# Fitting a nanobody to a cupin barrel

This site on the Cupin 2 conserved barrel domain-containing protein posed a problem of mixed chemistry. Hydrophobic side chains on its strands lay among acidic and basic ones, so a binder had to cover nonpolar surface while accommodating charges of both signs.

Target sequence: MTMISKDRDVAFHRKGWGYEKLMANSELYCGKLLVVETGLRCSIHFHKLKDETFYIQDGCIIMRVWEDDSHGWPTGPMVFLEEFPNIEHGSEFLMEKGDRLVIPPNTPHQFIGVDAQSTIIEISTQHFEDDSYRIQKGD

Starting nanobody (VHH): DVQLQASGGGSVQAGGSLRLSCVASQNISRFRYMGWYRQVPGSQRERVALIYYDGISLAGSVEGRFTISRDNAKNSIYLQMNNLKPEDSAVYYCRAEKNGDYWGQGTQVTVSS

The predicted pose of the binder on its target:
């Protein structure tokens, strides 16, 4: 059944770095709108199930990515990373409006706002709340 | 704590050149990125140029006219501004980021027609 949803009825989650809106989450796919403020960052985290693409609709961010676990990052469900020595050695990508980056499962990542406000579209497989493994707390 | 000192602003005629300098109080190789922003009264700061690791980003409005560079030995970045236009008139701010966001006090650039 085709249904309209008004913006005020879209699931909204305030974060220390800005906010997110859950545009869609079905068994087949998930779409989120992420709005990040300058200098603020999400957690460094990874997913065991989610395969996602980040697309920059407006603004500019830095995406930090750790593509190989040969650096020994933790695999537990919740991680506090003051003891993880490789955190400073990730790859960093400047992403501007129109850029996109694929983040496969088991890939730690973090975005950091550069412009005053940046808008990111996250396209992914289904989102599960227990599929986020935090390595380091963000803002 | 990081302090950034921007300098090199001034008045020039359209078509002229200026070079801005930003000196950091710490080793700049430690920053994730540094760059230049500009602001006219009543508007938000606009990103002009960034330098990060081996990469550079320039705003489309200045591409081909401005160049950003870095000198680690002098803890400095520079913005070479060529073929200046009246719309380039603004206060230019230096920025640096690494586990904190730092801004310089700004330097005025005025381009007269």
């Amino acid at each position: 059944m085709t249904m309209i949803s008004k913006d005020r009825d879209v699931a909204f989650h305030r974060k220390g770095w800005g906010y997110e809106k859950l545009m869609a989450n079905s068994e087949l796919y998930c779409g989120k709108l992420l709005v990040v403020e300058t200098g603020l960052r999400c957690s460094i985290h990874f997913h065991k199930l989610k395969d996602e693409t980040f697309y920059i609709q407006d603004g500019c961010i830095i995406m930090r990515v750790w593509e190989d676990d040969s650096h020994g990052w933790p695999t537990g469900p919740m991680v506090f990373l003051e003891e993880f020595p490789n955190i400073e050695h990730g790859s960093e990508f400047l992403m501007e409006k129109g850029d996109r980056l694929v983040i496969p499962p088991n890939t730690p990542h973090q975005f950091i706002g550069v412009d005053a406000q940046s808008t990111i579209i996250e396209i992914s497989t289904q989102h599960f709340e227990d599929d986020s493994y935090r390595i380091q707390k963000g803002d | 704590d990081v302090q950034l000192q921007a300098s090199g602003g001034g008045s020039v005629q359209a078509g002229g050149s200026l070079r801005l300098s930003c000196v950091a109080s710490q080793n700049i190789s430690r920053f994730r990125y540094m760059g230049w922003y500009r602001q006219v009264p009543g508007s938000q700061r606009e990103r002009v140029a960034l330098i990060y690791y081996d990469g550079i980003s320039l705003a489309g409005s200045v591409e081909g006219r401005f160049t950003i560079s870095r000198d680690n030995a002098k803890n400095s970045i520079y913005l070479q501004m060529n073929n200046l236009k009246p719309e380039d008139s603004a206060v230019y701010y230096c920025r640096a980021e690494k586990n904190g966001d730092y801004w310089g006090q700004g330097t005025q650039v005025t381009v007269s027609s």

All structures and effects on binding described here were computed, and none was tested by experiment. Residues are numbered sequentially along each chain, not by an antibody scheme. Each step made replacements in the parent sequence, meaning the best design so far, and was compared with it.

## CDR2 and the target's Leu94

Step 1, Y52F in CDR2, weakened predicted binding. The binder's Tyr52 had rested against the target's Leu94, and the variant could not be placed reliably. Phenylalanine keeps the ring and drops the hydroxyl, which suggested a role for that group, although the contacts did not reveal one.

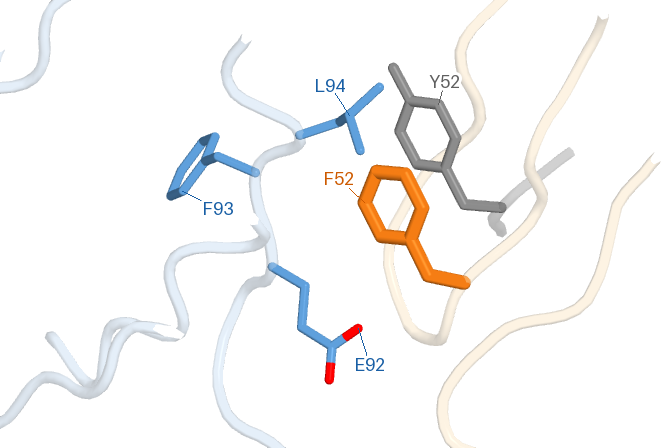
Y52F is shown with the old side chain in gray, the new one in orange, and target residues Glu92, Phe93 and Leu94 in blue. In every panel, a dashed line is a polar contact in that particular model; some don't hold up in repeat predictions, and the text doesn't count them.

In step 2, L50D ranked worse. The binder's Leu50, also in CDR2, had touched the same target leucine, and the model gave no dependable arrangement with aspartate. A carboxylate probably paid too much to shed its water beside a nonpolar side chain.

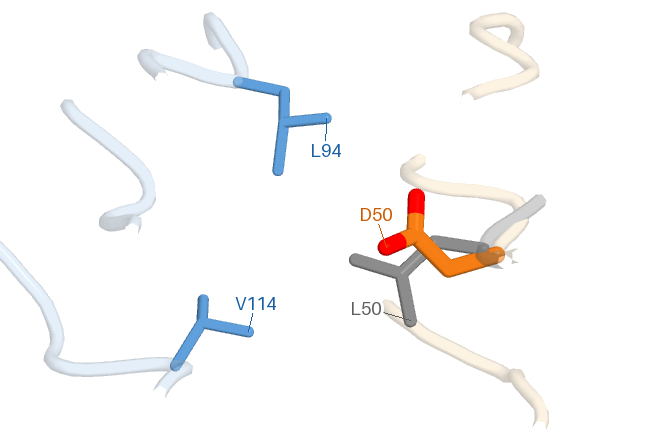
L50D is laid onto the earlier design's pose, beside target Leu94 and Val114.

## CDR3 and the loops at Thr38 and Val114 of the target

Predicted affinity fell with D101E in step 3. Asp101 of CDR3 had only grazed the target's Thr38, and the variant's position was uncertain. So faint a contact did not explain the cost of one extra methylene.

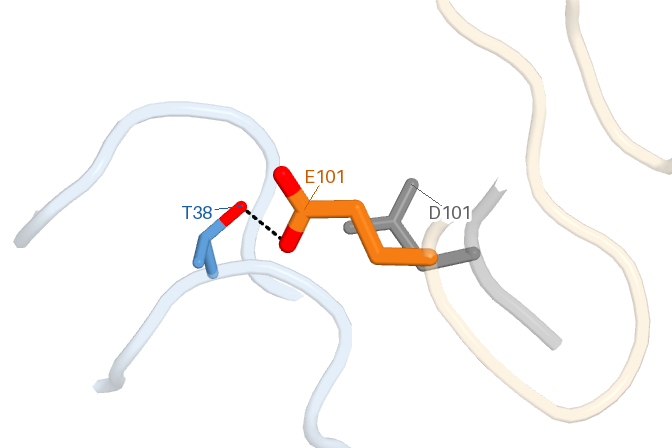
D101E appears next to target Thr38.

Step 4 introduced R95Y, which scored below the parent sequence. Arg95 of CDR3 had hydrogen-bonded to the target's Thr38 and the backbone of its Val114. Tyrosine yielded no trustworthy complex, perhaps because a rigid ring with one hydroxyl could not bridge the two loops.

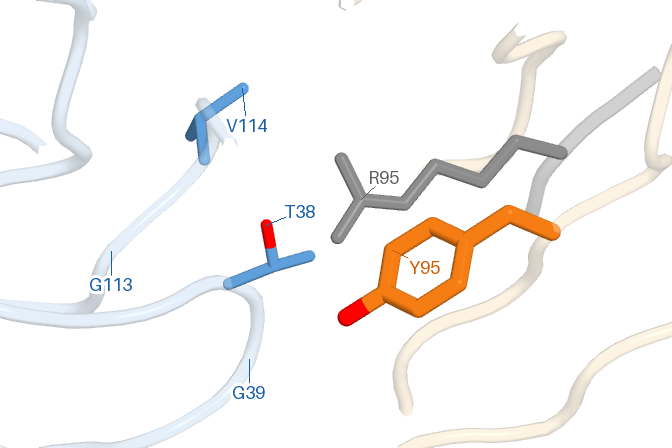
R95Y is drawn with target Thr38, Gly39, Gly113 and Val114.

R95L, in step 5, was also predicted to diminish binding. No clear binding mode emerged. Leucine's side chain cannot donate the hydrogen bonds that arginine made, so nonpolar bulk seemed a poor substitute here.

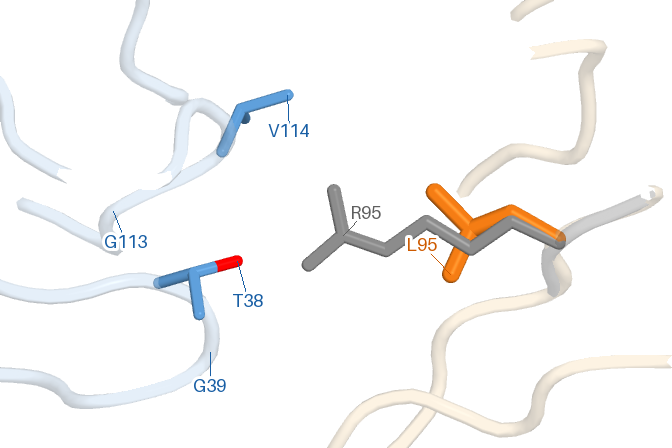
R95L is overlaid on the earlier design's pose, among target Thr38, Gly39, Gly113 and Val114.

Step 6 tried S57P+R95K and ranked worse. Ser57 of CDR2 had hydrogen-bonded to the target's Glu96. Proline removes that hydroxyl and constrains the backbone, while lysine keeps arginine's charge without its broad fan of donors. Either replacement could have caused the decline, and the model did not settle on new contacts. The starting design remained the parent sequence.

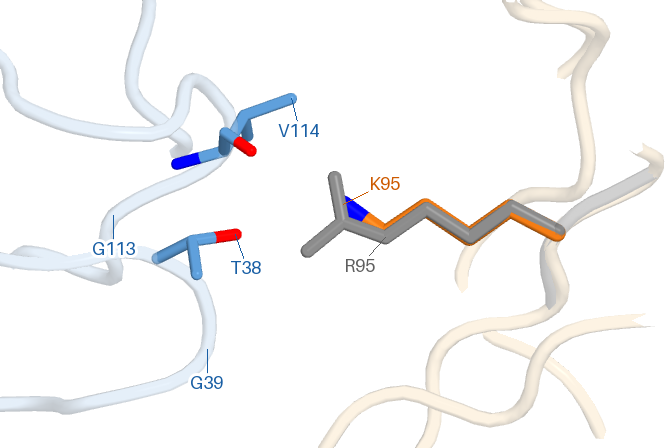
R95K is placed on the earlier design's pose, with target Thr38, Gly39, Gly113 and Val114.

## The binder's loops around target Glu92, Glu96 and Arg41

In step 7, Y53S+D54N strengthened predicted binding. Neither CDR2 position had held a steady target contact. Ser53 still had none, but Asn54 formed a hydrogen bond to the backbone of the target's Glu92. A neutral amide can donate a bond that aspartate cannot, and it may also have eased repulsion near the glutamate. Neither replacement was tested alone, and both passed into the new parent sequence.

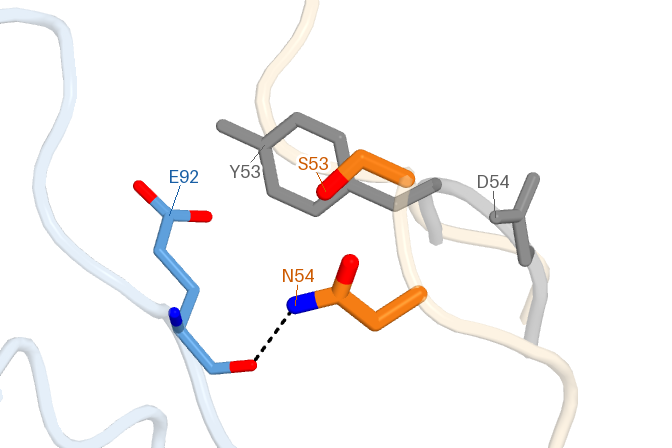
Y53S+D54N is shown near target Glu92.

With N54F+D101E in step 8, predicted affinity fell sharply. Phenylalanine could not supply the bond from the binder's Asn54 to the target backbone, and no reliable placement was found. D101E, at the faint contact with target Thr38, had already been unfavorable alone, so the loss could not be assigned to N54F only.

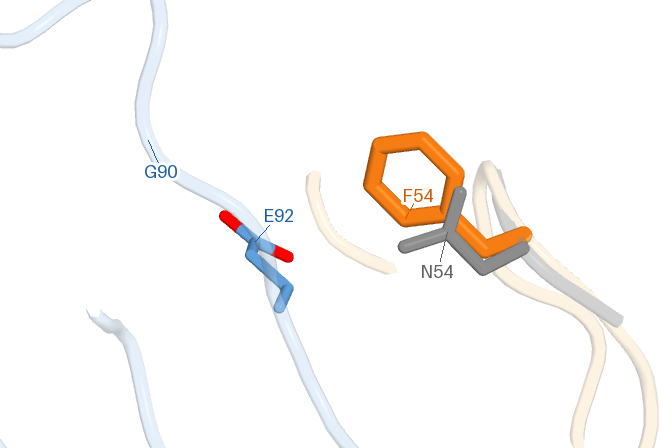
N54F appears with target Gly90 and Glu92.

Step 9, R32L+Y52D, ranked far worse. Arg32 of CDR1 had lain against the target's Ile62, Glu92 and Ile112 and formed a salt bridge with that glutamate, while sitting near the like charges of target Arg41 and Arg64. The variant's contacts were unresolved. Putting a charge where Tyr52 had covered target Leu94 was a plausible cost, but the two effects could not be separated.

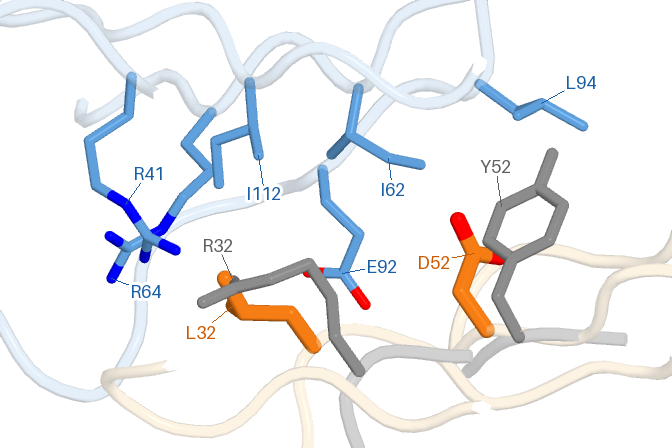
R32L+Y52D is drawn among target Arg41, Ile62, Arg64, Glu92, Leu94 and Ile112.

Predicted binding was much weaker for L50F+N54R in step 10. Larger side chains replaced both the leucine touching target Leu94 and the asparagine bonded to the backbone of target Glu92. Crowding at either place was possible, though no credible complex was available to show it.

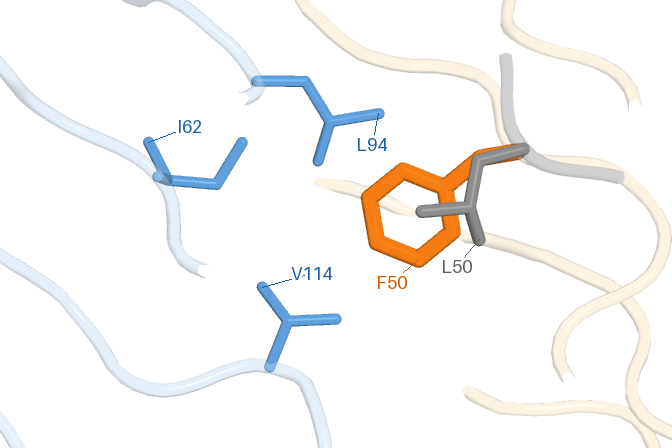
L50F is shown beside target Ile62, Leu94 and Val114.

Step 11, N99D in CDR3, left predicted affinity about level. A hydrogen bond to the target's Arg41 became a salt bridge, but the binder's Tyr33 lost contact with target Ile62 and its Asn54 lost the backbone bond. These changes may have cancelled out, and the replacement was not kept.

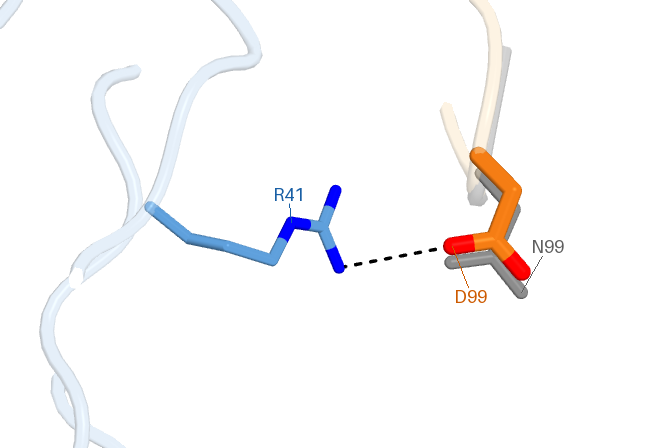
N99D is drawn with target Arg41.

S57R scored far below the parent sequence in step 12. The binder's serine had bonded to target Glu96, and although arginine could in principle pair with that acid, the variant found no convincing orientation. The long side chain may simply not have fitted.

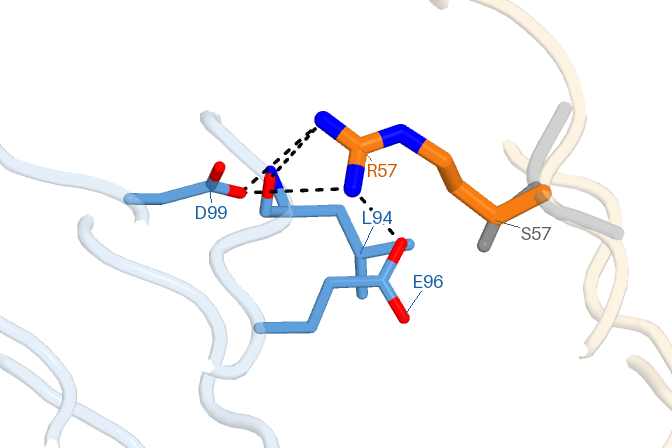
S57R appears with the target's Leu94, Glu96 and Asp99.

## CDR1 and the target's Ile62 and Ile112

Step 13 combined R32L+Y33T, and predicted affinity dropped steeply. Besides removing the arginine that paired with target Glu92, it removed the ring of the binder's Tyr33, which had covered target Ile62 and Val114. Threonine was probably too short to do the same, but the complex was too uncertain to tell.

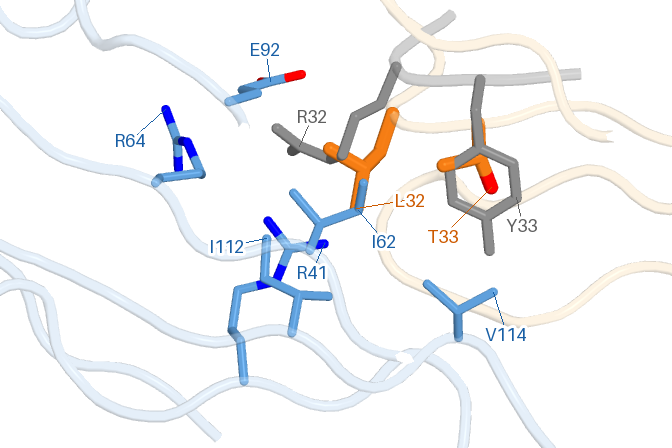
R32L+Y33T is shown among target Arg41, Ile62, Arg64, Glu92, Ile112 and Val114.

Step 14 made R32I, and predicted affinity rose steeply. Isoleucine gave up the salt bridge to target Glu92 and nestled against target Arg64 and Ile112. It probably relieved repulsion from the two target arginines while preserving nonpolar contact.

Elsewhere, the binder's Arg30 gained a salt bridge to target Glu88, its Tyr52 reached target Ile62, and its Ser53 hydrogen-bonded to target Glu92. The binder's Leu50, Ser57 and Asn99 lost their respective interactions with target Leu94, Glu96 and Arg41. R32L had removed the same charge, so the poor results of steps 9 and 13 may have come from the accompanying replacements or from leucine's different shape. R32I joined the parent sequence.

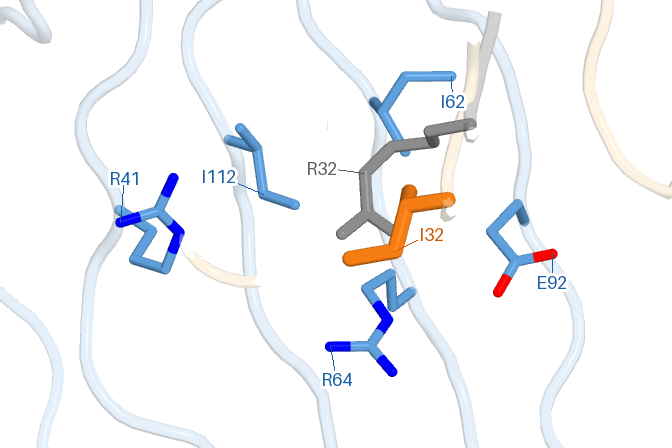
R32I is drawn with target Arg41, Ile62, Arg64, Glu92 and Ile112.

Y33A, in step 15, ranked far worse. Where tyrosine had covered target Ile62 and Val114, alanine scarcely reached Ile62. The binder's Tyr52 also left Ile62, and its Arg95 lost both hydrogen bonds. New contacts from binder Tyr37 to the backbone of target Val114 and from binder Gln44 to target Ala116 did not compensate. The ring appeared to help hold its neighbors in register.

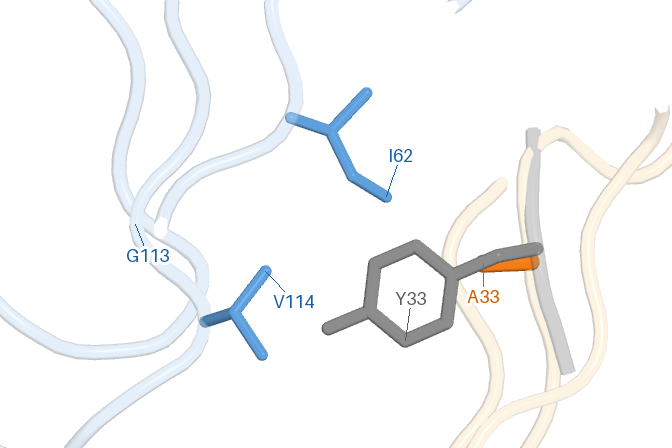
Y33A is shown beside target Ile62, Gly113 and Val114.

## CDR3 and the target's Gly39 and Arg41

In step 16, E97N was predicted to boost binding. Glu97 of CDR3 had formed a salt bridge with target Arg41 and touched target Ile112. Asparagine instead hydrogen-bonded to Arg41 and the backbone of target Gly39. The binder also gained bonds from Tyr33 to the backbone of target Gly113 and from the Lys98 backbone to Arg41, while its Leu50 met target Val114. The shorter amide may have let the loops seat more closely, and it was carried forward.

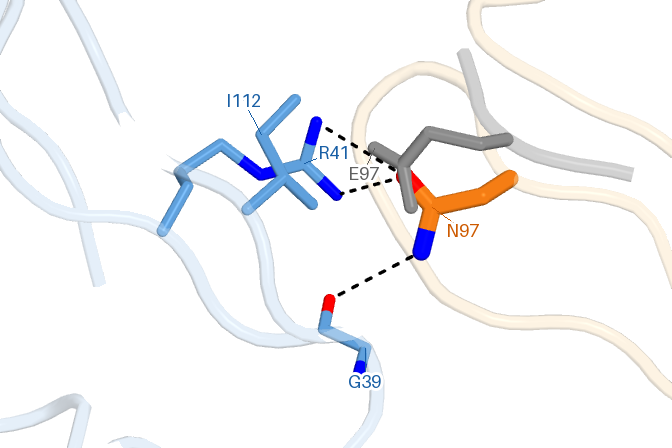
E97N appears with target Gly39, Arg41 and Ile112.

Step 17 revisited N99D, and the ranking was essentially unchanged. In this parent sequence, both asparagine and aspartate only brushed target Arg41, which probably gave the charge little to do. Asn99 stayed.

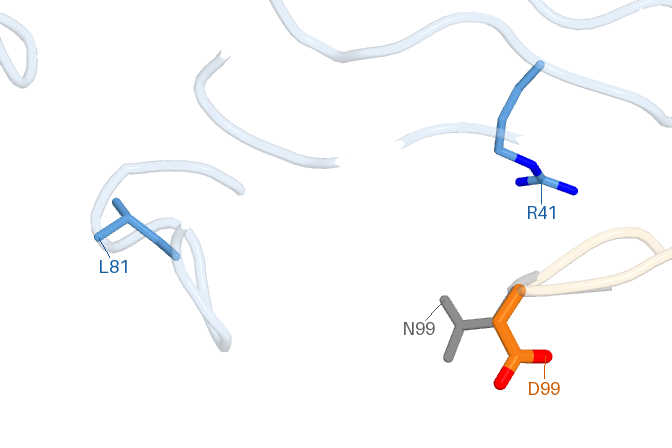
N99D is shown near target Arg41 and Leu81.

## The interface as a whole

The best design carried R32I+Y53S+D54N+E97N. It ranked far better than the start, and its interface was predicted with confidence.

Final sequence: DVQLQASGGGSVQAGGSLRLSCVASQNISRFIYMGWYRQVPGSQRERVALIYSNGISLAGSVEGRFTISRDNAKNSIYLQMNNLKPEDSAVYYCRANKNGDYWGQGTQVTVSS

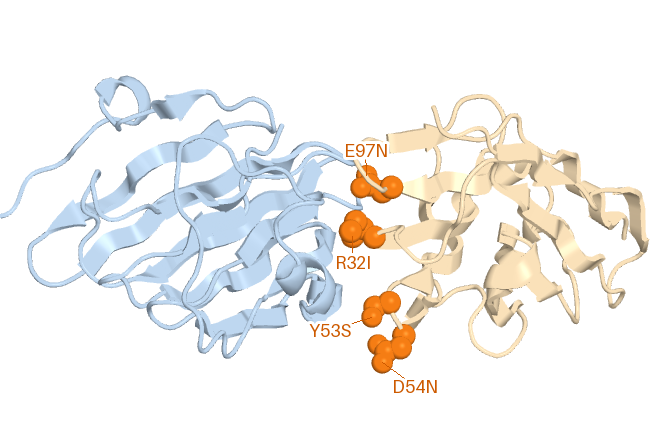
The whole final complex is shown with the target in pale blue, the binder in pale orange, and side chains that differ from the start as orange spheres.

The predictions favored a nonpolar center, with the binder's Ile32 against target Arg64 and Ile112, its Tyr33 over Ile62 and Val114, its Tyr52 over Ile62 and Leu94, and its Leu50 beside Val114.

Around that center, they favored hydrogen bonds to the target's loops, from arginine at binder position 95 to Thr38 and Val114, and from a short neutral amide at 97 to Gly39 and Arg41. Serine and asparagine were favored as a pair at 53 and 54, although only Ser53 was among the final contacts. The binder's Arg30 and framework Arg47 formed salt bridges with target Glu88 and Asp115, respectively, but neither was varied.

The predictions argued against arginine at binder position 32, shrinking Tyr33, removing the hydroxyl of Tyr52, replacing Arg95, and placing aspartate at 50, arginine at 57 or glutamate at 101. Salt bridges alone were a poor guide: adding one at 99 left predicted binding unchanged, while two favorable replacements each gave one up.